Researcher: The surface this nanobody covers on MopA, a bacterial molybdenum-pterin-binding protein, is mostly helical and rich in charged side chains.

Target: MDIKFELRYKIWLDRNGKAFGDGPLELLKNIEKNGSLSKAAKEMNMSYSQAWNLLNTIEKRLGIKLVVSKAGGENGGGSEVTDEAKALMKKYEEFREKVDNSLCSIFNEIFN

Starting nanobody: QVQLVESGGGLVQAGGSLRLSCAASGFSIRFADKAWYRQAPGKEREWVAAIKGFSGRIKYADSVKGRFTISRDNAKNTVYLQMNSLKPEDTAVYYCYVFRSQDYWGQGTQVTVSA

Here is the predicted structure of the unmutated complex.
Amino acid sequence: MDIKFELRYKIWLDRNGKAFGDGPLELLKNIEKNGSLSKAAKEMNMSYSQAWNLLNTIEKRLGIKLVVSKAGGENGGGSEVTDEAKALMKKYEEFREKVDNSLCSIFNEIFN
Amino acid sequence: QVQLVESGGGLVQAGGSLRLSCAASGFSIRFADKAWYRQAPGKEREWVAAIKGFSGRIKYADSVKGRFTISRDNAKNTVYLQMNSLKPEDTAVYYCYVFRSQDYWGQGTQVTVSA
């Protein structure tokens, strides 16, 4: 076959609408890194209210809290990713890794 | 905003080496698909090397296998292309490419390999 394709795809987890995916994963990783929803949103070229609305929506769909406010202290107030969120993030990363490997193998078998 | 900035291009003699860097800002490259492309004068842009964002699977064009190595450093948010045993036909503008929901391209860095 002379035609050369590149594989592209999108995947998300649904629970009464999109409840988790690559975007939410990246936002949560940025919150872990920065300790701040505002800084995390900025790094993703999102407004604070876009990031807050995304989190609020998926928290409602999941039925769990992903981010909580951290009261002021030595570093001031901020945002913290919950243990429930970290567990979901780890599972989602493992899932996506396995999907990438499987889809690449299937794609190569059929088209290369 | 997302920005990709290439560096490390230049003039080198055949058989030499160069290391290209692509620094990303505006998002983490950790989960993005990452690639290098090149475009020689009067030619179409062609794919060179890629890393899948989640699996880390790496693929090379046949013309560069064994000579080029793509890598990334998530902590520095940077993609690299180590180019060894360079040939005059490797002369091109090299572009960093990232896919995360949409395509992002760098401005390019010139690589010139003299005979």
């Amino acid at each position: 076959m002379d035609i050369k394709f590149e594989l592209r795809y999108k995947i998300w987890l649904d629970r009464n609408g999109k409840a988790f995916g690559d975007g939410p994963l990246e936002l949560l990783k940025n919150i872990e890194k920065n300790g701040s929803l505002s800084k995390a949103a900025k790094e993703m070229n999102m407004s604070y209210s876009q990031a807050w609305n995304l989190l609020n929506t998926i928290e409602k769909r999941l039925g769990i809290k992903l981010v909580v406010s951290k009261a002021g202290g030595e570093n001031g107030g901020g945002s913290e990713v919950t243990d429930e969120a970290k567990a979901l993030m780890k599972k989602y990363e493992e899932f996506r890794e396995k999907v990438d490997n499987s889809l690449c193998s299937i794609f190569n078998e059929i088209f290369n | 905003q997302v920005q990709l900035v290439e560096s490390g291009g230049g003039l080198v003699q055949a058989g030499g080496s160069l290391r290209l860097s692509c620094a990303a800002s505006g998002f983490s490259i950790r989960f993005a698909d990452k690639a290098w492309y090149r475009q020689a004068p009067g030619k179409e842009r062609e794919w060179v090397a890629a890393i899948k964002g989640f699996s880390g699977r790496i693929k090379y064009a046949d013309s560069v296998k064994g000579r080029f190595t793509i890598s990334r450093d998530n902590a520095k948010n940077t993609v690299y292309l180590q180019m060894n045993s360079l040939k005059p036909e490797d002369t091109a503008v090299y572009y960093c490419y990232v896919f995360r929901s949409q395509d992002y391209w760098g401005q390019g860095t010139q690589v010139t390999v003299s005979a």

Modeller: Numbering runs sequentially along each chain, without an antibody scheme. All structures and shifts in binding here come from computation, not measurement. Each round alters the best nanobody so far, the reference.

Researcher: Binder Lys52, in CDR2, rests against target Cys104. What does Lys52Arg do?

Modeller: Predicted affinity rises sharply, and this becomes the reference. Arg52 keeps that contact, forms a salt bridge with target Asp100 and hydrogen-bonds to the target's Leu7 backbone. Its broad guanidinium group probably serves both partners at once, outweighing the nearby positive charge of target Arg8.

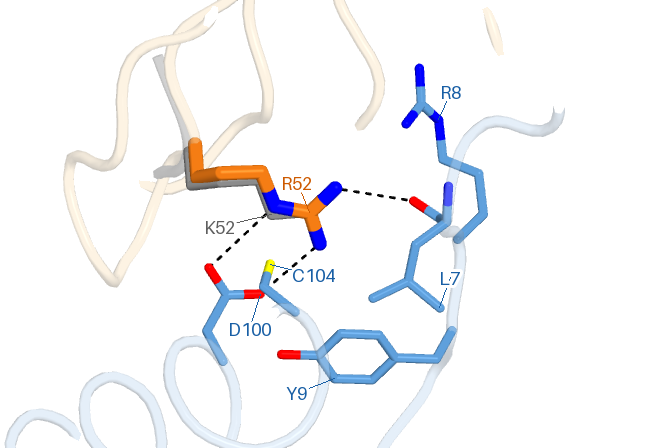
Lys52Arg, with the old side chain gray, the new orange, and target residues including Leu7, Asp100 and Cys104 blue. The close-ups each come from a single predicted structure, whose polar contacts are dashed; a bond that most other predictions lack is treated as absent in the text.

Researcher: Binder Arg57 touches target Asn101 and Cys104, and binder Tyr97 hydrogen-bonds to target Arg8. What about Arg52Asn, Arg57Gly and Tyr97Ser together?

Modeller: The variant underperforms badly in silico and cannot be placed reliably. Shortening three contacting side chains probably removes too much, though their shares are unknown.

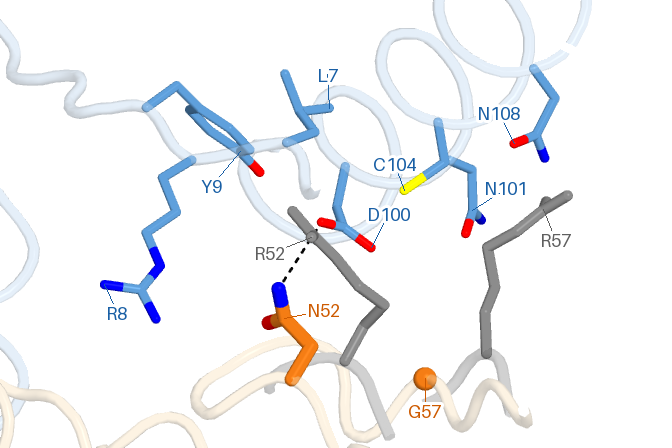
Arg52Asn and Arg57Gly near target Asp100, Asn101 and Cys104.

Researcher: Binder Phe54 lies against target Asp22, Leu25 and Arg96. How does Phe54Leu fare with Tyr97Leu?

Modeller: It is predicted to bind far worse, with no dependable arrangement. Leucine offers neither a flat ring nor tyrosine's hydroxyl, so either replacement could be responsible.

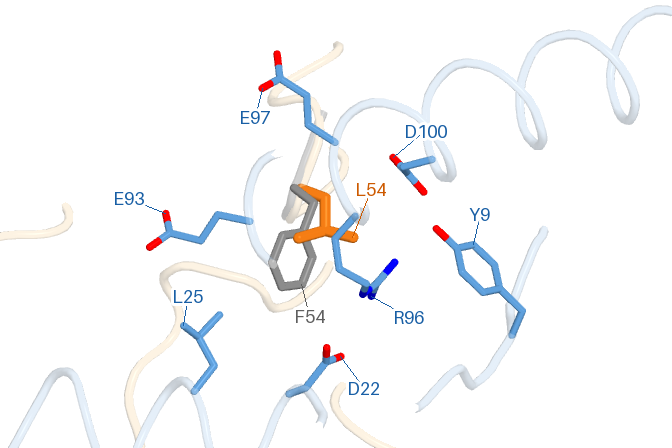
Phe54Leu laid onto the earlier pose, near target Asp22, Leu25 and Arg96.

Researcher: In CDR1, Arg30 sits near the target's similarly charged Lys29. And Arg30His?

Modeller: Predicted affinity is about level, so the reference stays. His30 makes no lasting contact, and the result suggests that any repulsion was costing little.

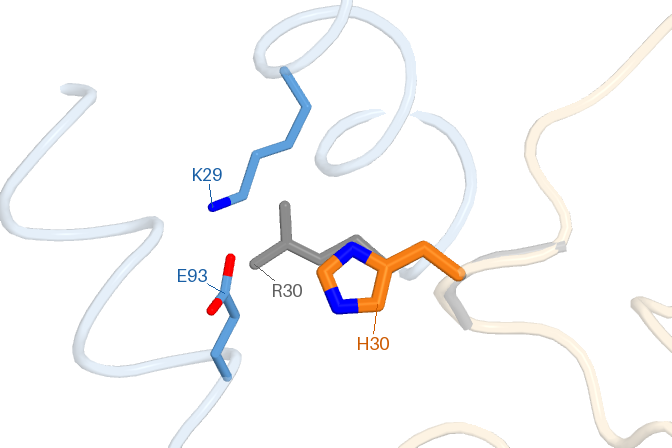
Arg30His near target Lys29 and Glu93.

Researcher: Suppose Arg30Gln comes with Phe54Glu, replacing the ring beside target Leu25.

Modeller: Predicted affinity falls steeply, and the placement becomes uncertain. A carboxylate may suit neither nonpolar Leu25 nor the target's acidic Asp22, although this round does not isolate it.

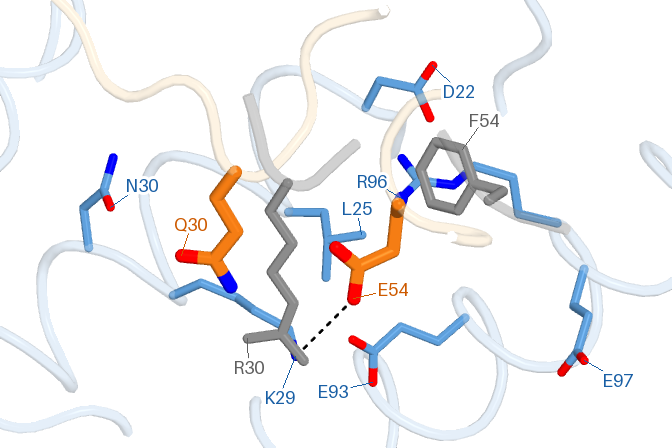
Phe54Glu and Arg30Gln near target Asp22, Leu25 and Lys29.

Researcher: Binder Phe31 touches target Leu25, Lys29 and Glu93, while binder Lys59 has no steady partner. What of Phe31Tyr, Arg52Ile and Lys59Asn?

Modeller: That design is predicted to bind much worse, and its contacts are unresolved. Isoleucine cannot reproduce arginine's salt bridge to target Asp100, making it a plausible but unproven cause.

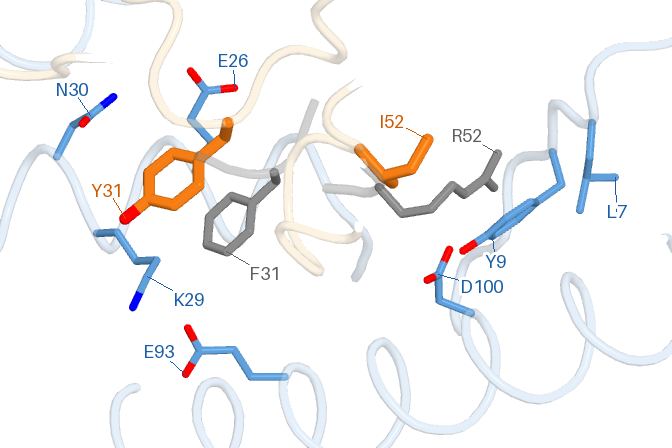
Arg52Ile and Phe31Tyr near target Leu7, Lys29 and Asp100.

Researcher: Binder Phe27 grazes target Glu26 and Glu43. What if Phe27Met joins Tyr97Glu, at the CDR3 position bonded to target Arg8?

Modeller: It performs about equally in silico and is not kept. Met27 only brushes Glu43, while binder Glu97 and Asp103 both form salt bridges with Arg8. Charge pairing may compensate for the lost tyrosine.

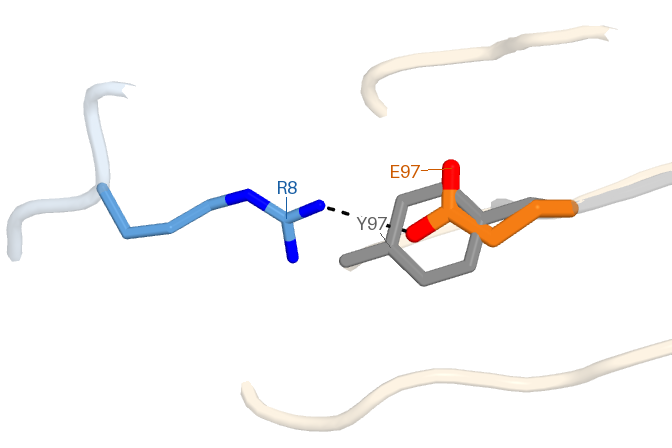
Tyr97Glu beside target Arg8.

Researcher: Binder Ser28 touches target Glu26 and bonds to it through the backbone. How about Phe27Leu with Ser28Leu?

Modeller: The pair outperforms the reference in silico, and both carry forward. Leu28 keeps those contacts and reaches target Asn30, while binder Phe31 gains contact with Glu26. Leu27 remains peripheral, so added packing at 28 is a likely explanation, though it is not isolated.

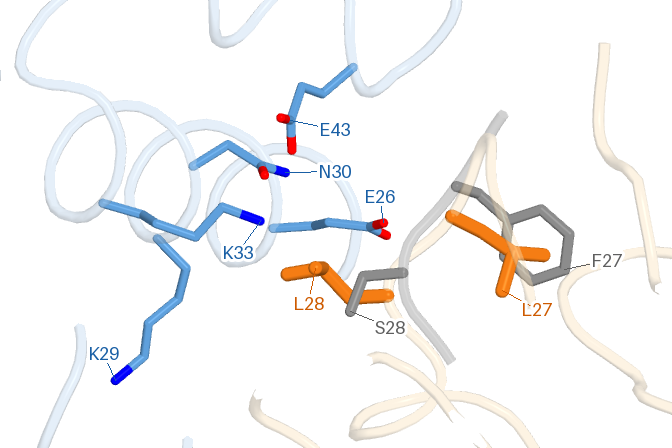
Ser28Leu and Phe27Leu near target Glu26, Asn30 and Glu43.

Researcher: Phe99, in CDR3, leans on target Arg8. What follows from Phe99Asp?

Modeller: Predicted affinity falls a long way, leaving no trustworthy pose. Opposite charge apparently cannot substitute for an aromatic face against this arginine.

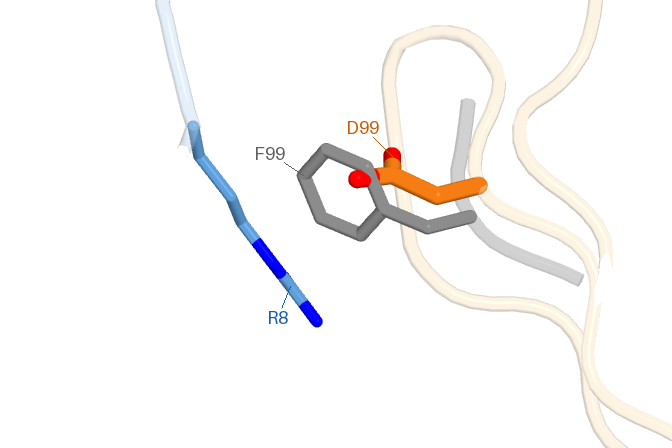
Phe99Asp beside target Arg8.

Researcher: Binder Asp33 forms a salt bridge with target Arg8, and binder Gly53 has no stable contact. What about Asp33Asn with Gly53Pro?

Modeller: This heavily underperforms in silico, with its position unsettled. Neutralizing the aspartate could be the cause, or proline could strain CDR2.

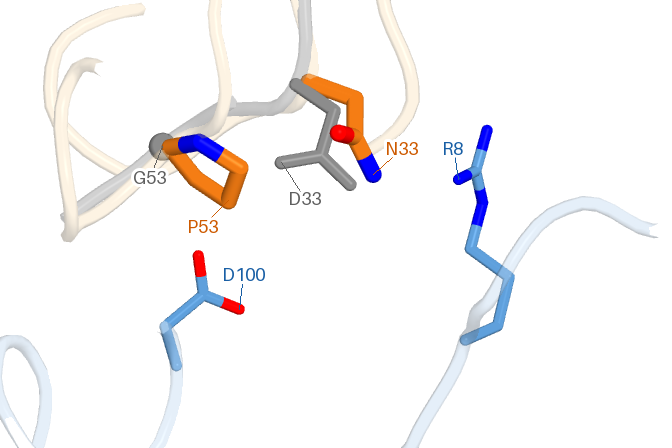
Asp33Asn and Gly53Pro laid onto the earlier pose, near target Arg8 and Asp100.

Researcher: Binder Gly26 skims target Glu43, Met44 and Asn45. Binder Arg30, still near target Lys29, now pairs with target Glu93. How do Gly26Lys, Arg30Thr and Gly53Pro fare?

Modeller: The combination is predicted to bind better and becomes the reference. Lys26 hydrogen-bonds to the target's Lys42 backbone and lies along Glu43, Thr30 has no steady partner, and Pro53 brushes target Asp100. Lysine's reach may help, but the credit cannot be divided. Proline is tolerated here, which casts suspicion on Asp33Asn in the previous round.

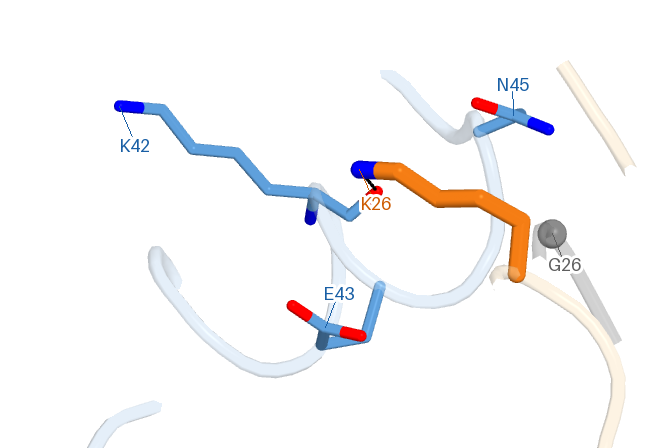
Gly26Lys near target Lys42, Glu43 and Asn45.

Researcher: Binder Phe99 still rests on target Arg8. What does Phe99Asp do in this reference?

Modeller: Predicted affinity falls, so phenylalanine stays. This time Asp99 does form a modelled salt bridge with Arg8, yet the ring's broad contact seems worth more.

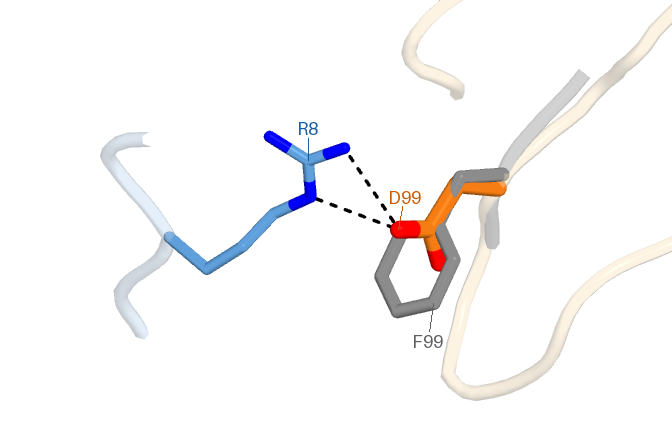
Phe99Asp with target Arg8.

Researcher: Binder Leu28 now lies against target Glu26 and Lys29. And Leu28Ala with Phe99Trp?

Modeller: The variant underperforms in silico. Trp99 still covers target Arg8, but Ala28 loses the backbone hydrogen bond and the Lys29 contact. Trimming leucine may explain the drop, though tryptophan's bulk could contribute.

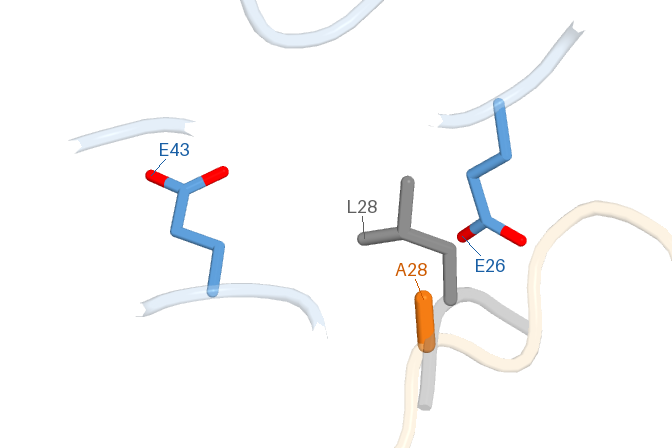
Leu28Ala near target Glu26 and Glu43, with the old binder laid onto the new pose.

Researcher: Binder Phe31 now spans target Asp22, Leu25, Glu26 and Lys29. What happens with Phe31Ala?

Modeller: Predicted affinity hardly moves, and the reference stands. Ala31 touches Asp22 and makes a backbone hydrogen bond to Glu26. Binder Thr30 also meets Glu26, and binder Leu28 shifts to target Asn30 and Met44, so the loop appears to compensate.

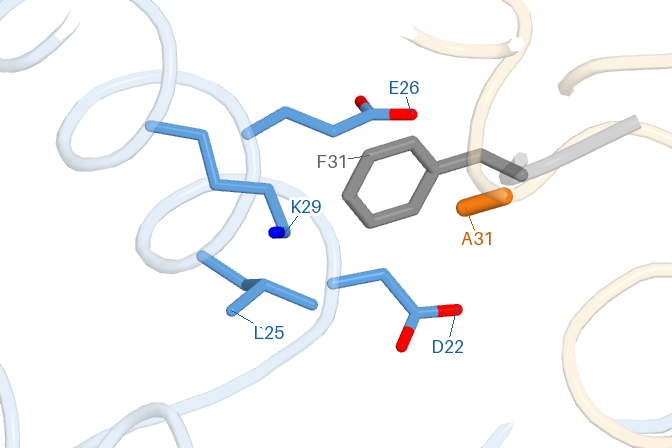
Phe31Ala near target Asp22, Leu25, Glu26 and Lys29.

Researcher: Binder Lys26 bonds to target Lys42, binder Arg52 to target Leu7 and Asp100, and binder Arg57 to target Asn101 and Ser105. What of Lys26Tyr, Arg52Ser and Arg57Glu?

Modeller: The design is predicted to bind far worse, without a credible placement. Every variant that gives up Arg52 has fared this way, which suggests it matters, although other replacements always came along.

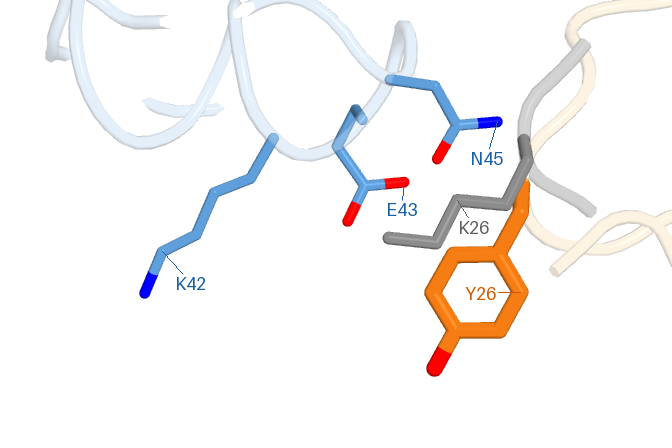
Lys26Tyr laid onto the earlier pose, near target Lys42, Glu43 and Asn45.

Researcher: Binder Ser55 hydrogen-bonds to target Asp100. How does Ser55Lys do with Arg57Gln and Phe99Leu, at positions facing target Asn101 and Arg8?

Modeller: There is a large fall in predicted affinity, and no contacts can be trusted. Lysine may crowd a site that fits serine, and leucine removes the ring from Arg8.

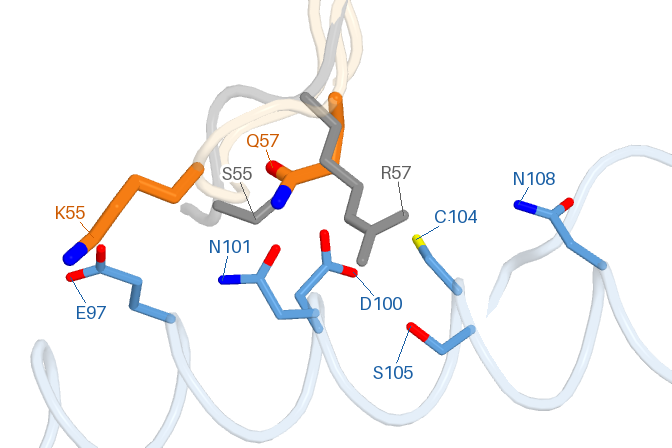
Ser55Lys and Arg57Gln laid onto the earlier pose, near target Asp100, Asn101 and Cys104.

Researcher: And Phe54Tyr, Ser55Arg and Tyr97Ile, where the present residues meet target Leu25, Asp100 and Arg8 respectively?

Modeller: They underperform by a wide margin in silico, leaving the geometry unclear. A long cation at 55 is again suspect, but so are the added hydroxyl at 54 and the lost hydrogen bond at 97.

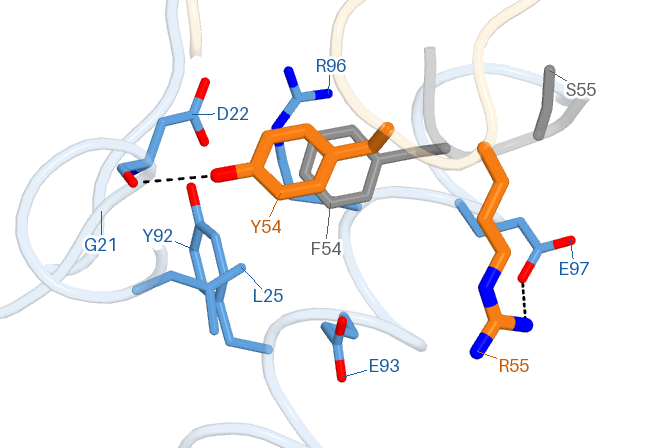
Phe54Tyr and Ser55Arg near target Asp22, Leu25 and Arg96.

Researcher: Binder Arg57 engages target Asn101, Cys104 and Ser105. What does Arg57Gln do alone?

Modeller: It is predicted to bind about as well, so arginine stays. Gln57 retains an Asn101 hydrogen bond and the Cys104 contact, which apparently suffice. The earlier loss involving Arg57Gln therefore probably owes more to Ser55Lys, Phe99Leu or both.

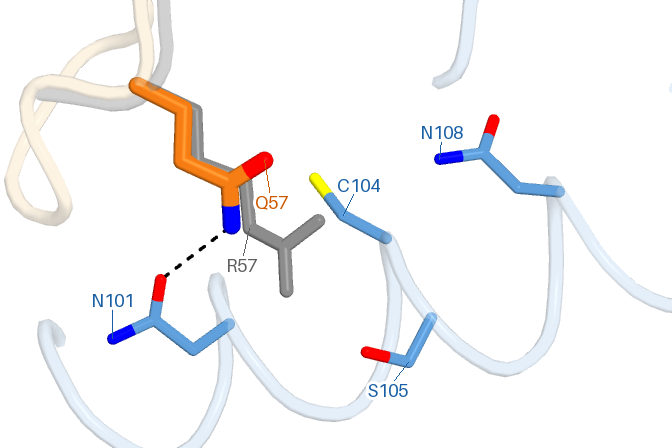
Arg57Gln near target Asn101, Cys104 and Ser105.

Researcher: Which design is best overall?

Modeller: The one carrying Gly26Lys, Phe27Leu, Ser28Leu, Arg30Thr, Lys52Arg and Gly53Pro. It is predicted to bind far better than the start, with moderate confidence in the modelled interface.

Final nanobody: QVQLVESGGGLVQAGGSLRLSCAASKLLITFADKAWYRQAPGKEREWVAAIRPFSGRIKYADSVKGRFTISRDNAKNTVYLQMNSLKPEDTAVYYCYVFRSQDYWGQGTQVTVSA

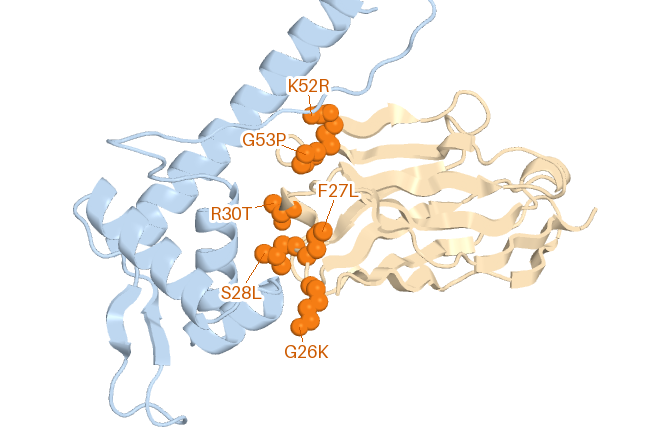
The final complex, with the target pale blue, the binder pale orange and side chains that differ from the start as orange spheres.

Researcher: What does this target want from a binder?

Modeller: The predictions most clearly favor arginine at binder position 52, linking the target's Asp100 and Leu7 backbone. Around target Arg8, they favor phenylalanine over aspartate at binder 99, probably aspartate at 33, and a polar partner such as tyrosine or glutamate at 97. In CDR1, they lean toward leucine at 28 against target Glu26 and lysine at 26 reaching the target's Lys42 backbone, though both arrived with other replacements.

Binder positions 30, 31 and 57 look more forgiving, accepting histidine, alanine and glutamine respectively. On the weaker evidence of combined replacements, the predictions favor keeping binder Phe54 against target Leu25 and a small hydrogen-bonding residue at 55, avoiding long positive side chains there despite the target's neighbouring Asp100.